# Designing a Minibinder for a SUKH-3 Domain Protein

Our target is a SUKH-3 domain containing protein from Streptomyces, and the binder is a 91-residue minibinder.

Target sequence: MTVTTRPRGEVERWLVRNGWEPGRDVSERVAEFIECAEDWAKREGFPAPVFDAARDFLRSYGLLELKAEKHPGRSLEINPAGGHESDYESIAELTEELGVRLFRVGFDMPEWGRILMDEAGRFYYLHWSGSYVLGNDVYEALGNWLVNNLEELD

Starting binder: SLIDLSSEELLELLKEMIEEMKELAKKAKDSDDPEDFEKYDKIFNEYFDESFEIQKELAKRDVELSEEFYEYMREAYDLRIDFKLLARRNQ

Co-folded model of the target and the binder:
């Protein structure tokens, strides 16, 4: 297993190339998508209220499409309303296994992985092939996503 | 079973399912009947589930999908997000 963290400056420059900037605040725009995700999770029988860490992350990074530079067509969309409704049950199962609350903050393509956060600001990747740790903070998670560095959960 | 289909047959089936999902999203967007949102959402989800099974089988075979194909799928998924928002607004 390789534990290689991309330099924060590299990740930040990549974010800027994809429309992010320090102090970015899309809380008004992203609020409807958060509410949509909460409503659909409840409707499917697996309520998942947003928490502060996820709301703070979405305020700064929400609604971005982050494109991988080495793999055309590979991208991460930061949108909590994306994905499939069956995901809420899978997320609830993972929540029970990990003992932490999870909130979906995005998904990637072409793999259709789900990007999840917990209340401590850690990131996870939920995929049909398994469940993975993505990173312990935003920069670690995005850096690991960029180089496809995933650690499978036991 | 999907294992019995060739990779070419799986790709064709996946393409057909994506086309159906796009048509369902358009119907839901064009409808002003709340019951249509529920109906089309249910059918869309069924196709979405099947498309994932096809994608998993293709991934096991190490079949690469084109960038154009993934853009096609993105359009369908973006339309679903729009559908979900529209359904909330119309309640």
């Amino acid at each position: 297993m390789t534990v290689t963290t991309r330099p924060r400056g590299e990740v930040e420059r990549w974010l800027v190339r994809n429309g992010w900037e320090p102090g970015r605040d899309v809380s008004e725009r992203v609020a409807e998508f958060i509410e949509c995700a909460e409503d659909w999770a409840k409707r499917e029988g697996f309520p998942a209220p947003v928490f502060d860490a996820a709301r703070d992350f979405l305020r700064s990074y929400g609604l971005l499409e982050l494109k991988a530079e080495k793999h055309p067509g590979r991208s991460l969309e930061i949108n909590p309303a994306g994905g499939h409704e069956s995901d809420y049950e899978s997320i609830a199962e993972l929540t029970e296994e990990l003992g932490v609350r999870l909130f979906r903050v995005g998904f990637d393509m072409p793999e259709w992985g789900r990007i999840l956060m917990d209340e401590a600001g850690r990131f996870y990747y939920l995929h049909w092939s398994g469940s993975y740790v993505l990173g312990n903070d935003v920069y670690e998670a995005l850096g690991n996503w960029l180089v496809n560095n995933l650690e499978e959960l036991d | 079973s999907l294992i019995d289909l060739s990779s070419e047959e799986l790709l064709e089936l996946l393409k057909e399912m994506i086309e159906e999902m796009k048509e369902l999203a358009k119907k839901a967007k064009d409808s002003d009947d709340p019951e249509d949102f529920e109906k089309y959402d249910k059918i869309f989800n069924e196709y979405f589930d099947e498309s994932f099974e096809i994608q998993k089988e293709l991934a096991k075979r190490d079949v690469e999908l084109s960038e154009e194909f993934y853009e096609y799928m993105r359009e369908a998924y973006d339309l679903r997000i729009d559908f979900k928002l529209l359904a909330r607004r119309n309640q």

The structures and the outcomes in this talk are all computed: a structure prediction model judges each interface, and no experiment has confirmed any of it.

## 1. Q55V, A59Q and Y77M

The first variant changes Gln55 and Ala59 on the binder's helix 2, and Tyr77 on helix 3. It is predicted to strengthen binding, and it becomes the incumbent. Gln55 had hydrogen-bonded to the target's Trp112 and packed against it; Val55 only grazes Pro110. Ala59 had no steady contact, whereas Gln59 hydrogen-bonds to Glu111, Trp128 and the backbone of Pro110. Tyr77 touched Trp112 alone, while Met77 also reaches Gly82, Gly83, Phe107 and Met109. The new contacts at 59 and 77 probably outweigh the loss at 55, but three substitutions arrive together, so none can claim the credit.

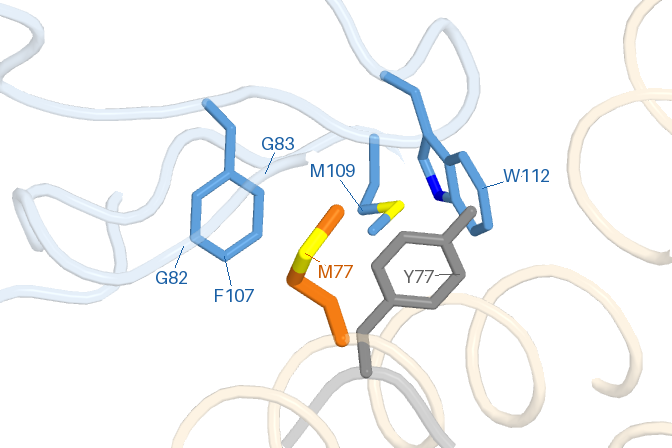
Close-up of Y77M, with the old side chain in gray, the new one in orange and the target's Gly82, Gly83, Phe107, Met109 and Trp112 in blue. The close-ups each come from a single predicted structure, whose polar contacts are dashed; the description keeps to bonds found in a majority of the models.

## 2. F52Y

Phe52 sits on helix 2, against the target's His84 and Trp112. Changing it to tyrosine makes no real difference to predicted binding, so the incumbent stays. Tyr52 keeps both packing partners and adds a hydrogen bond to the target's Arg114; elsewhere, the binder's Ile81 loses its contact with Asn79. One reading is that the aromatic ring does most of the work here, and the extra hydroxyl adds little overall.

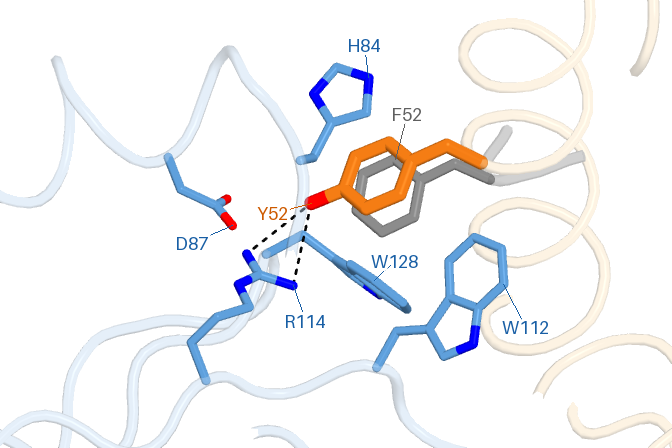
Close-up of F52Y with the target's His84, Asp87, Trp112, Arg114 and Trp128.

## 3. S51A and M73A

Here Ser51 on helix 2 and Met73 on helix 3 both become alanine. By the model, this variant is more likely to bind, and it replaces the incumbent. Ser51 made only a marginal contact with the target's Trp112, and Ala51 makes no steady one. Met73 packed on Met109, Pro110 and Trp112; Ala73 gives up Met109, but its backbone now hydrogen-bonds to Trp112. Around it, the binder's Val55 and Ala76 settle against Trp112, and Phe69 against Pro110. A smaller side chain at 73 may let these neighbors come closer, though the pair is not separated.

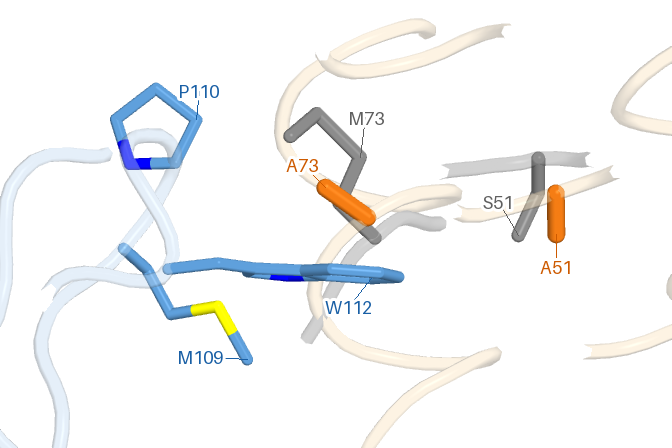
Close-up of M73A and S51A with the target's Met109, Pro110 and Trp112.

## 4. F48I and K56M

Both of these substitutions are on helix 2. Together they are predicted to weaken binding severely, and the incumbent stands. Phe48 had packed on the target's Gly83, His84 and Trp112, but Ile48 keeps only a slight touch on His84. Met56 still packs on Trp128, just as Lys56 did. Contacts from Gln59, Phe69 and Ala73 thin out as well. The likelier culprit is the lost aromatic ring at 48, although this variant alone cannot prove it.

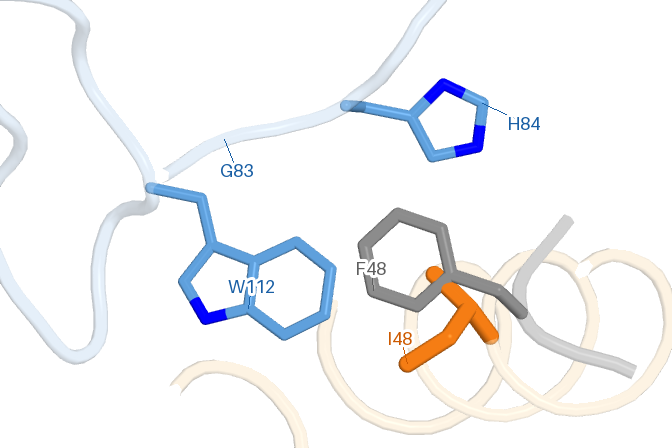
Close-up of F48I with the target's Gly83, His84 and Trp112.

## 5. M77R

Now Met77, on helix 3, is changed by itself, to arginine. The variant is far less likely to bind, by the model, and is set aside. On paper Arg77 looks attractive, because it forms salt bridges with the target's Glu65 and Glu77 and still packs on Phe107 and Met109. Yet it leaves Gly82, Gly83 and Trp112. The inference is that a charged side chain is a poor replacement for an apolar one on this largely apolar patch, even with acidic partners in reach.

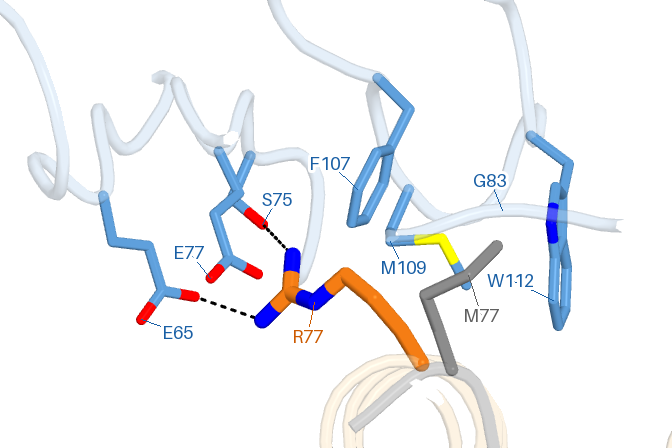
Close-up of M77R with the target's Glu65, Ser75, Glu77, Gly83, Phe107, Met109 and Trp112.

## 6. D49E and A73P

This variant lengthens the acid at 49 on helix 2 and puts proline at 73 on helix 3. Predicted binding holds level, and the incumbent is kept. Asp49 hydrogen-bonded to the target's His84; Glu49 packs on it instead. Pro73 keeps the contacts with Pro110 and Trp112 but loses the backbone hydrogen bond to Trp112. That bond may therefore matter less than the compact, apolar contact, unless the change at 49 is masking a cost.

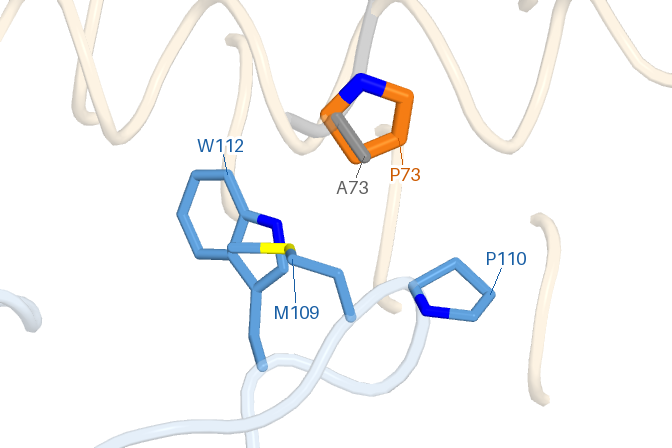
Close-up of A73P with the target's Met109, Pro110 and Trp112.

## 7. M77I

Met77 is changed again, this time to another apolar residue, isoleucine. Binding is predicted to weaken, and the incumbent remains. Ile77 still packs on the target's Phe107, Met109 and Trp112 but no longer meets Gly82 and Gly83. Being apolar is apparently not enough; the longer methionine seems to cover this surface more fully.

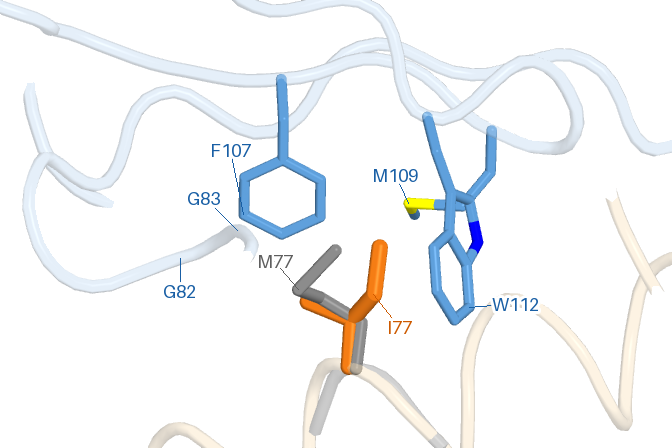
Close-up of M77I with the target's Gly82, Gly83, Phe107, Met109 and Trp112.

## 8. A73K

At position 73, lysine replaces alanine. This is predicted to weaken binding by a wide margin, so the substitution is not carried forward. Lys73 hydrogen-bonds to the backbone of the target's Pro110 and still packs on Pro110 and Trp112. The backbone hydrogen bond to Trp112 disappears, but it also disappeared with proline, at no evident cost. What differs is a long, charged side chain in a tight apolar spot, which probably disturbs its surroundings: Val55 loses Trp112, and Lys60 loses Trp128.

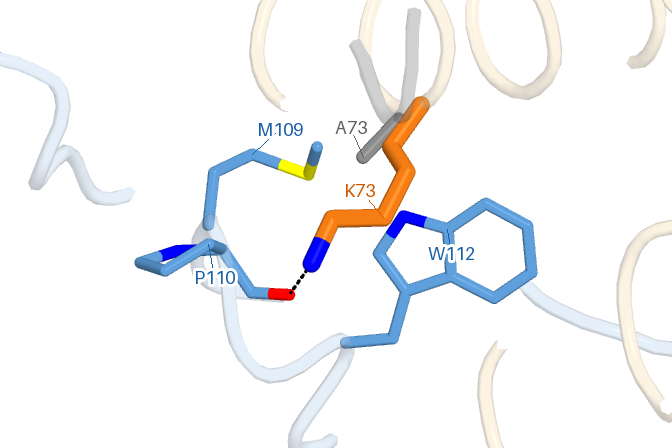
Close-up of A73K with the target's Met109, Pro110 and Trp112.

## 9. D49E, R88F and R89S

One substitution falls on helix 2 and two near the end of helix 3. The combination is less likely to bind, by the model, and the incumbent holds. Glu49 keeps the hydrogen bond to the target's His84. Arg88 had salt bridges to Glu35 and Asp39; Phe88 packs on Glu32, Glu35, Cys36 and Asp39 instead. Arg89 had a salt bridge to Glu32, which Ser89 reduces to a hydrogen bond. Lost charge pairing against an acidic surface is a plausible cause, but the trial cannot say at which position.

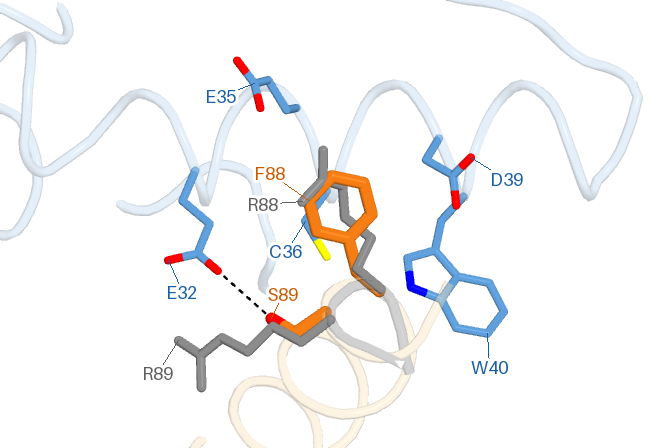
Close-up of R88F and R89S with the target's Glu32, Glu35, Cys36, Asp39 and Trp40.

## 10. Y70K

Tyr70, on helix 3, packs on the target's Pro72, Gly73 and Pro110. Replacing it with lysine is predicted to strengthen binding, and this variant is the new incumbent. Lys70 still packs on Gly73 and Pro110, and it hydrogen-bonds to the backbone of Pro72. Nearby, the binder's Arg74 gains a salt bridge with the target's Glu77. A flexible, polar side chain may simply suit this loop better than a bulky ring.

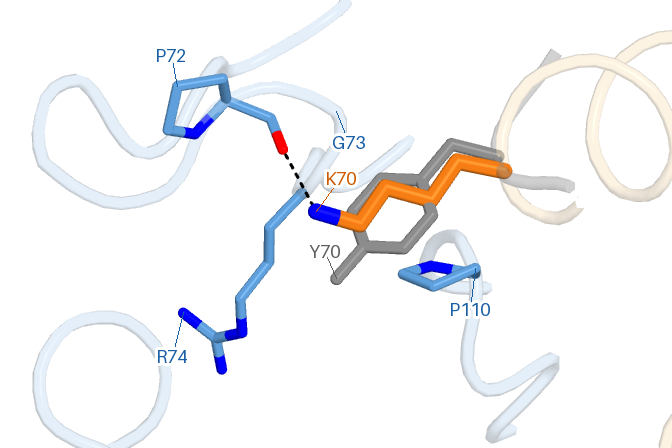
Close-up of Y70K with the target's Pro72, Gly73, Arg74 and Pro110.

## 11. D49K and M77K

Two lysines go in, one on each helix. The variant is predicted to bind far more weakly, and the incumbent stays. Asp49 had its hydrogen bond to the target's His84, and Met77 its broad apolar packing. The model cannot place either lysine with confidence, so there are no new contacts to interpret. A positive charge at 77 already fared badly as arginine, which makes that position a suspect, but the effect at 49 remains unknown.

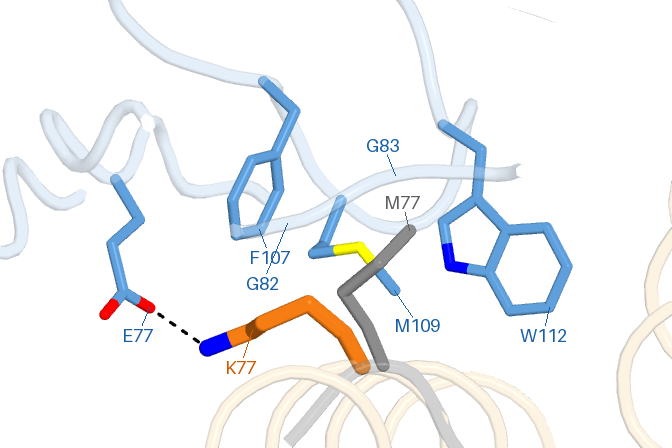
Close-up of M77K with the target's Glu77, Gly82, Gly83, Phe107, Met109 and Trp112.

## 12. K56M

The helix 2 substitution K56M returns, now alone. Predicted binding is essentially unchanged, and the incumbent is retained. Met56 packs on the target's Trp128, as Lys56 did, and adds Trp112. Against that, Gln59 loses a hydrogen bond to His127, and Lys84 a salt bridge to Glu85. Gains and losses may cancel. The result also strengthens the suspicion that F48I did the damage when the two came together.

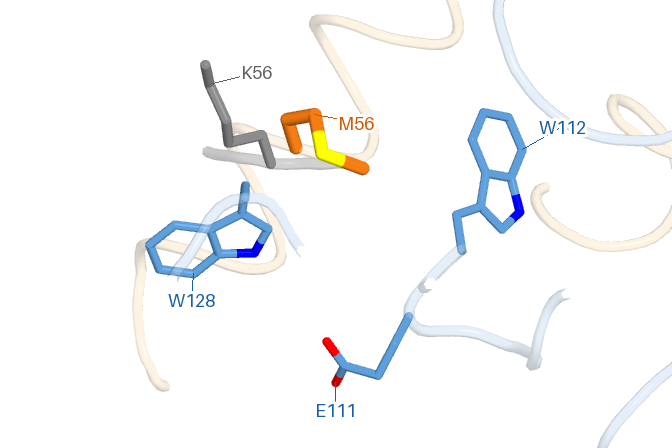
Close-up of K56M with the target's Glu111, Trp112 and Trp128.

## 13. R74K

Arg74, on helix 3, is exchanged for the other long, positively charged residue. The model sees no meaningful change, and the incumbent continues. Lys74 keeps the salt bridges to the target's Glu65 and Glu77 and the packing on Met109, losing only a hydrogen bond to Ser75. The positive charge is probably what counts most here.

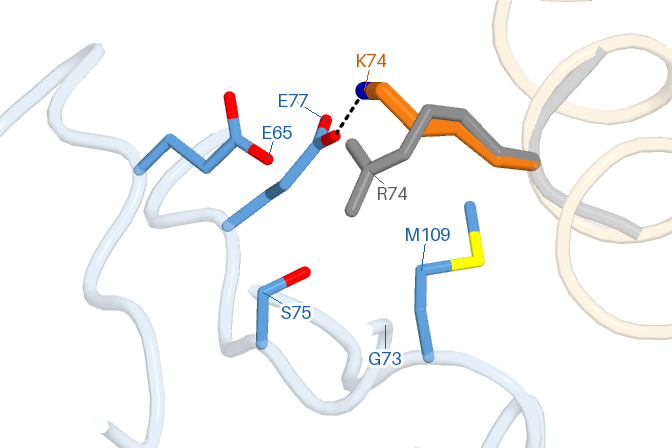
Close-up of R74K with the target's Glu65, Gly73, Ser75, Glu77 and Met109.

## 14. F52M, E67P and F69L

This variant changes Phe52 on helix 2, and Glu67 and Phe69 on helix 3. It is far less likely to bind, by the model, and is dropped. Met52 still packs on the target's His84 and Trp112. Pro67 loses a faint contact with Pro72, and Leu69 loses Phe69's packing on Pro110. Gln59 also gives up its hydrogen bonds to the backbones of Pro110 and Glu111. Losing two aromatic rings is a reasonable suspicion, but the three changes are not separated here.

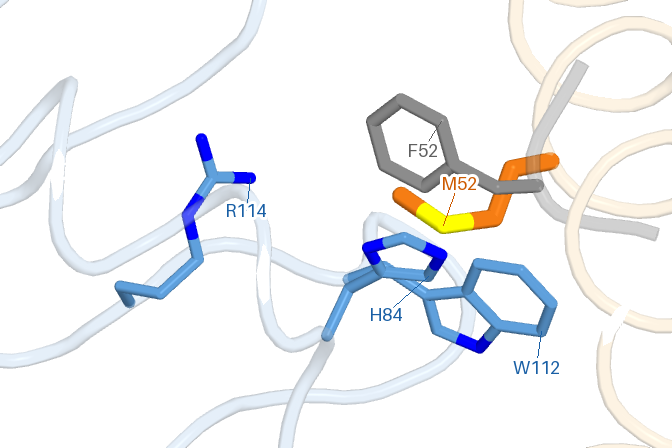
Close-up of F52M with the target's His84, Trp112 and Arg114.

## 15. A73V, A76Q and R89H

All three substitutions lie on helix 3. Together they are predicted to weaken binding greatly, and the incumbent stays. Val73 and Gln76 keep their predecessors' packing partners, though the backbone hydrogen bond from 73 to the target's Trp112 is gone. His89 hydrogen-bonds to Glu32, where Arg89 had a salt bridge. Bulkier side chains at 73 and 76 may crowd the surface, since Val55 loses Trp112 and Phe69 loses Pro110, but the blame cannot be divided.

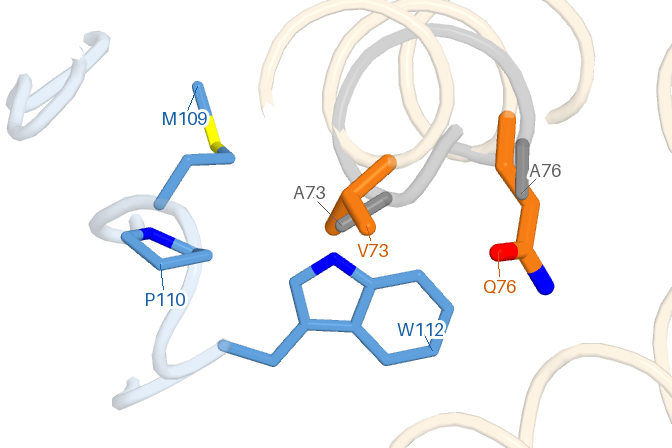
Close-up of A73V and A76Q with the target's Met109, Pro110 and Trp112.

## 16. M77T, A87F and R88H

Three more helix 3 positions change at once. The variant is predicted to weaken binding, so the incumbent is unchanged. Thr77 touches only the target's Phe107, a fraction of what Met77 covers. Phe87 gains packing on Trp40 and Arg43, where Ala87 had almost nothing. His88 packs on Glu35 and Cys36 and hydrogen-bonds to Asp39, without Arg88's salt bridges. The shrunken contact at 77 is a likely contributor, and the gain at 87 does not rescue the whole.

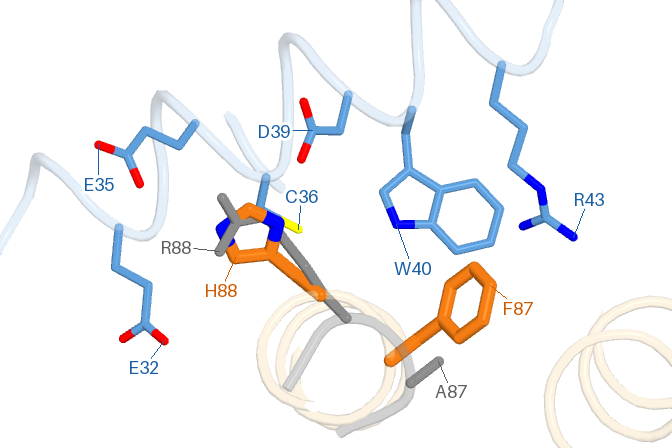
Close-up of R88H and A87F with the target's Glu32, Glu35, Cys36, Asp39, Trp40 and Arg43.

## 17. E67P

E67P is now tried alone. Predicted binding stays about where it was, and the incumbent is kept. Glu67 only brushes the target's Pro72, and Pro67 makes no steady contact, so there is probably little to lose. The heavy loss seen with F52M and F69L therefore points toward those two, singly or together.

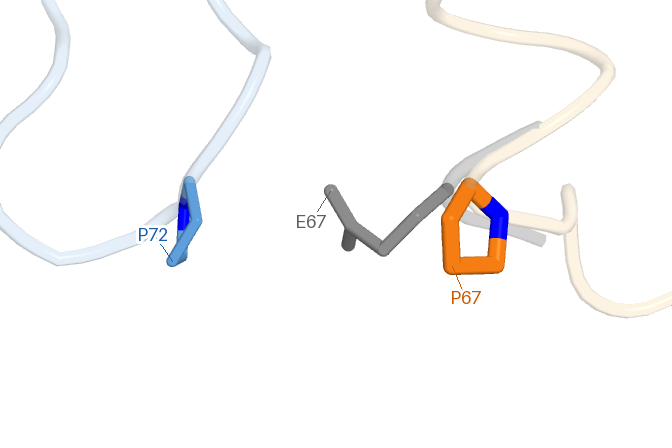
Close-up of E67P with the target's Pro72.

## 18. R88F

R88F also gets a trial of its own. It is more likely to bind, by the model, and is carried forward. Arg88 packed on the target's Glu35 and Cys36, with salt bridges to Glu35 and Asp39. Phe88 gives up those charge pairs and packs on Glu32, Glu35, Cys36 and Asp39. Arg89 now packs on Glu32, and Gln91 hydrogen-bonds to Arg43. Broader aromatic packing may be worth more than the salt bridges, though the contacts alone do not settle it.

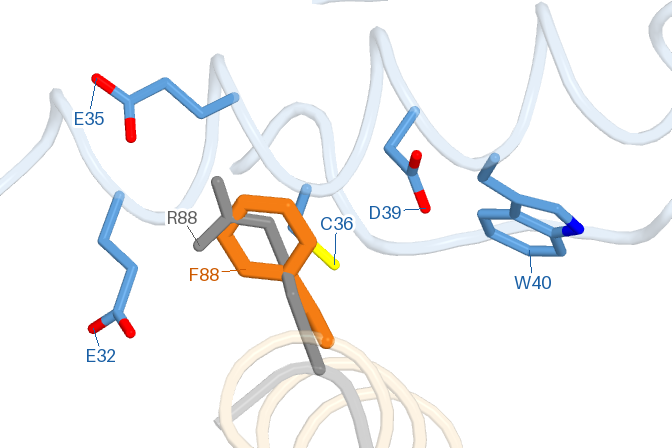
Close-up of R88F with the target's Glu32, Glu35, Cys36, Asp39 and Trp40.

## The best design

That last variant is the overall best, and it is predicted to bind far better than the starting design. It carries S51A, Q55V, A59Q, Y70K, M73A, Y77M and R88F.

Final binder: SLIDLSSEELLELLKEMIEEMKELAKKAKDSDDPEDFEKYDKIFNEYFDEAFEIVKELQKRDVELSEEFKEYAREAMDLRIDFKLLAFRNQ

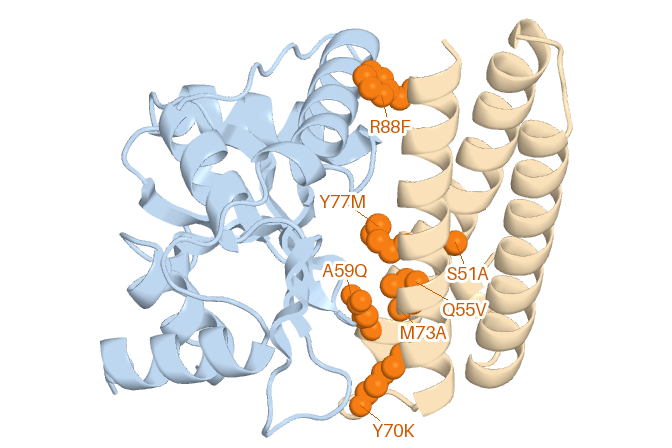
The whole final complex, with the target in pale blue, the binder in pale orange and the side chains that differ from the start as orange spheres.

## What this target wants from a binder

The predictions favor an apolar center built around the target's Trp112. Position 77 wants methionine: isoleucine and arginine each lose ground alone, and the variants carrying lysine or threonine there lose too. Position 73 wants something compact and apolar. Alanine serves, proline appears tolerated, lysine is costly, and valine is doubtful because it was tried only in company. On helix 2, position 52 accepts phenylalanine or tyrosine, and an aromatic residue at 48 looks important, though that rests on combined evidence.

Around this center, polar and charged residues earn their place when they have a partner. Position 74 wants a positive charge facing Glu65 and Glu77, and lysine at 70 suits the loop at Pro72. At 88, phenylalanine is favored over arginine even beside acidic residues. Arginine at 89 pairs with Glu32 and seems worth keeping, since both variants that replace it do worse, though never on that change alone. Positions 56 and 67 look forgiving.

What to avoid is charge at 73 or 77. A new salt bridge or hydrogen bond does not guarantee a gain if it costs the apolar packing around it.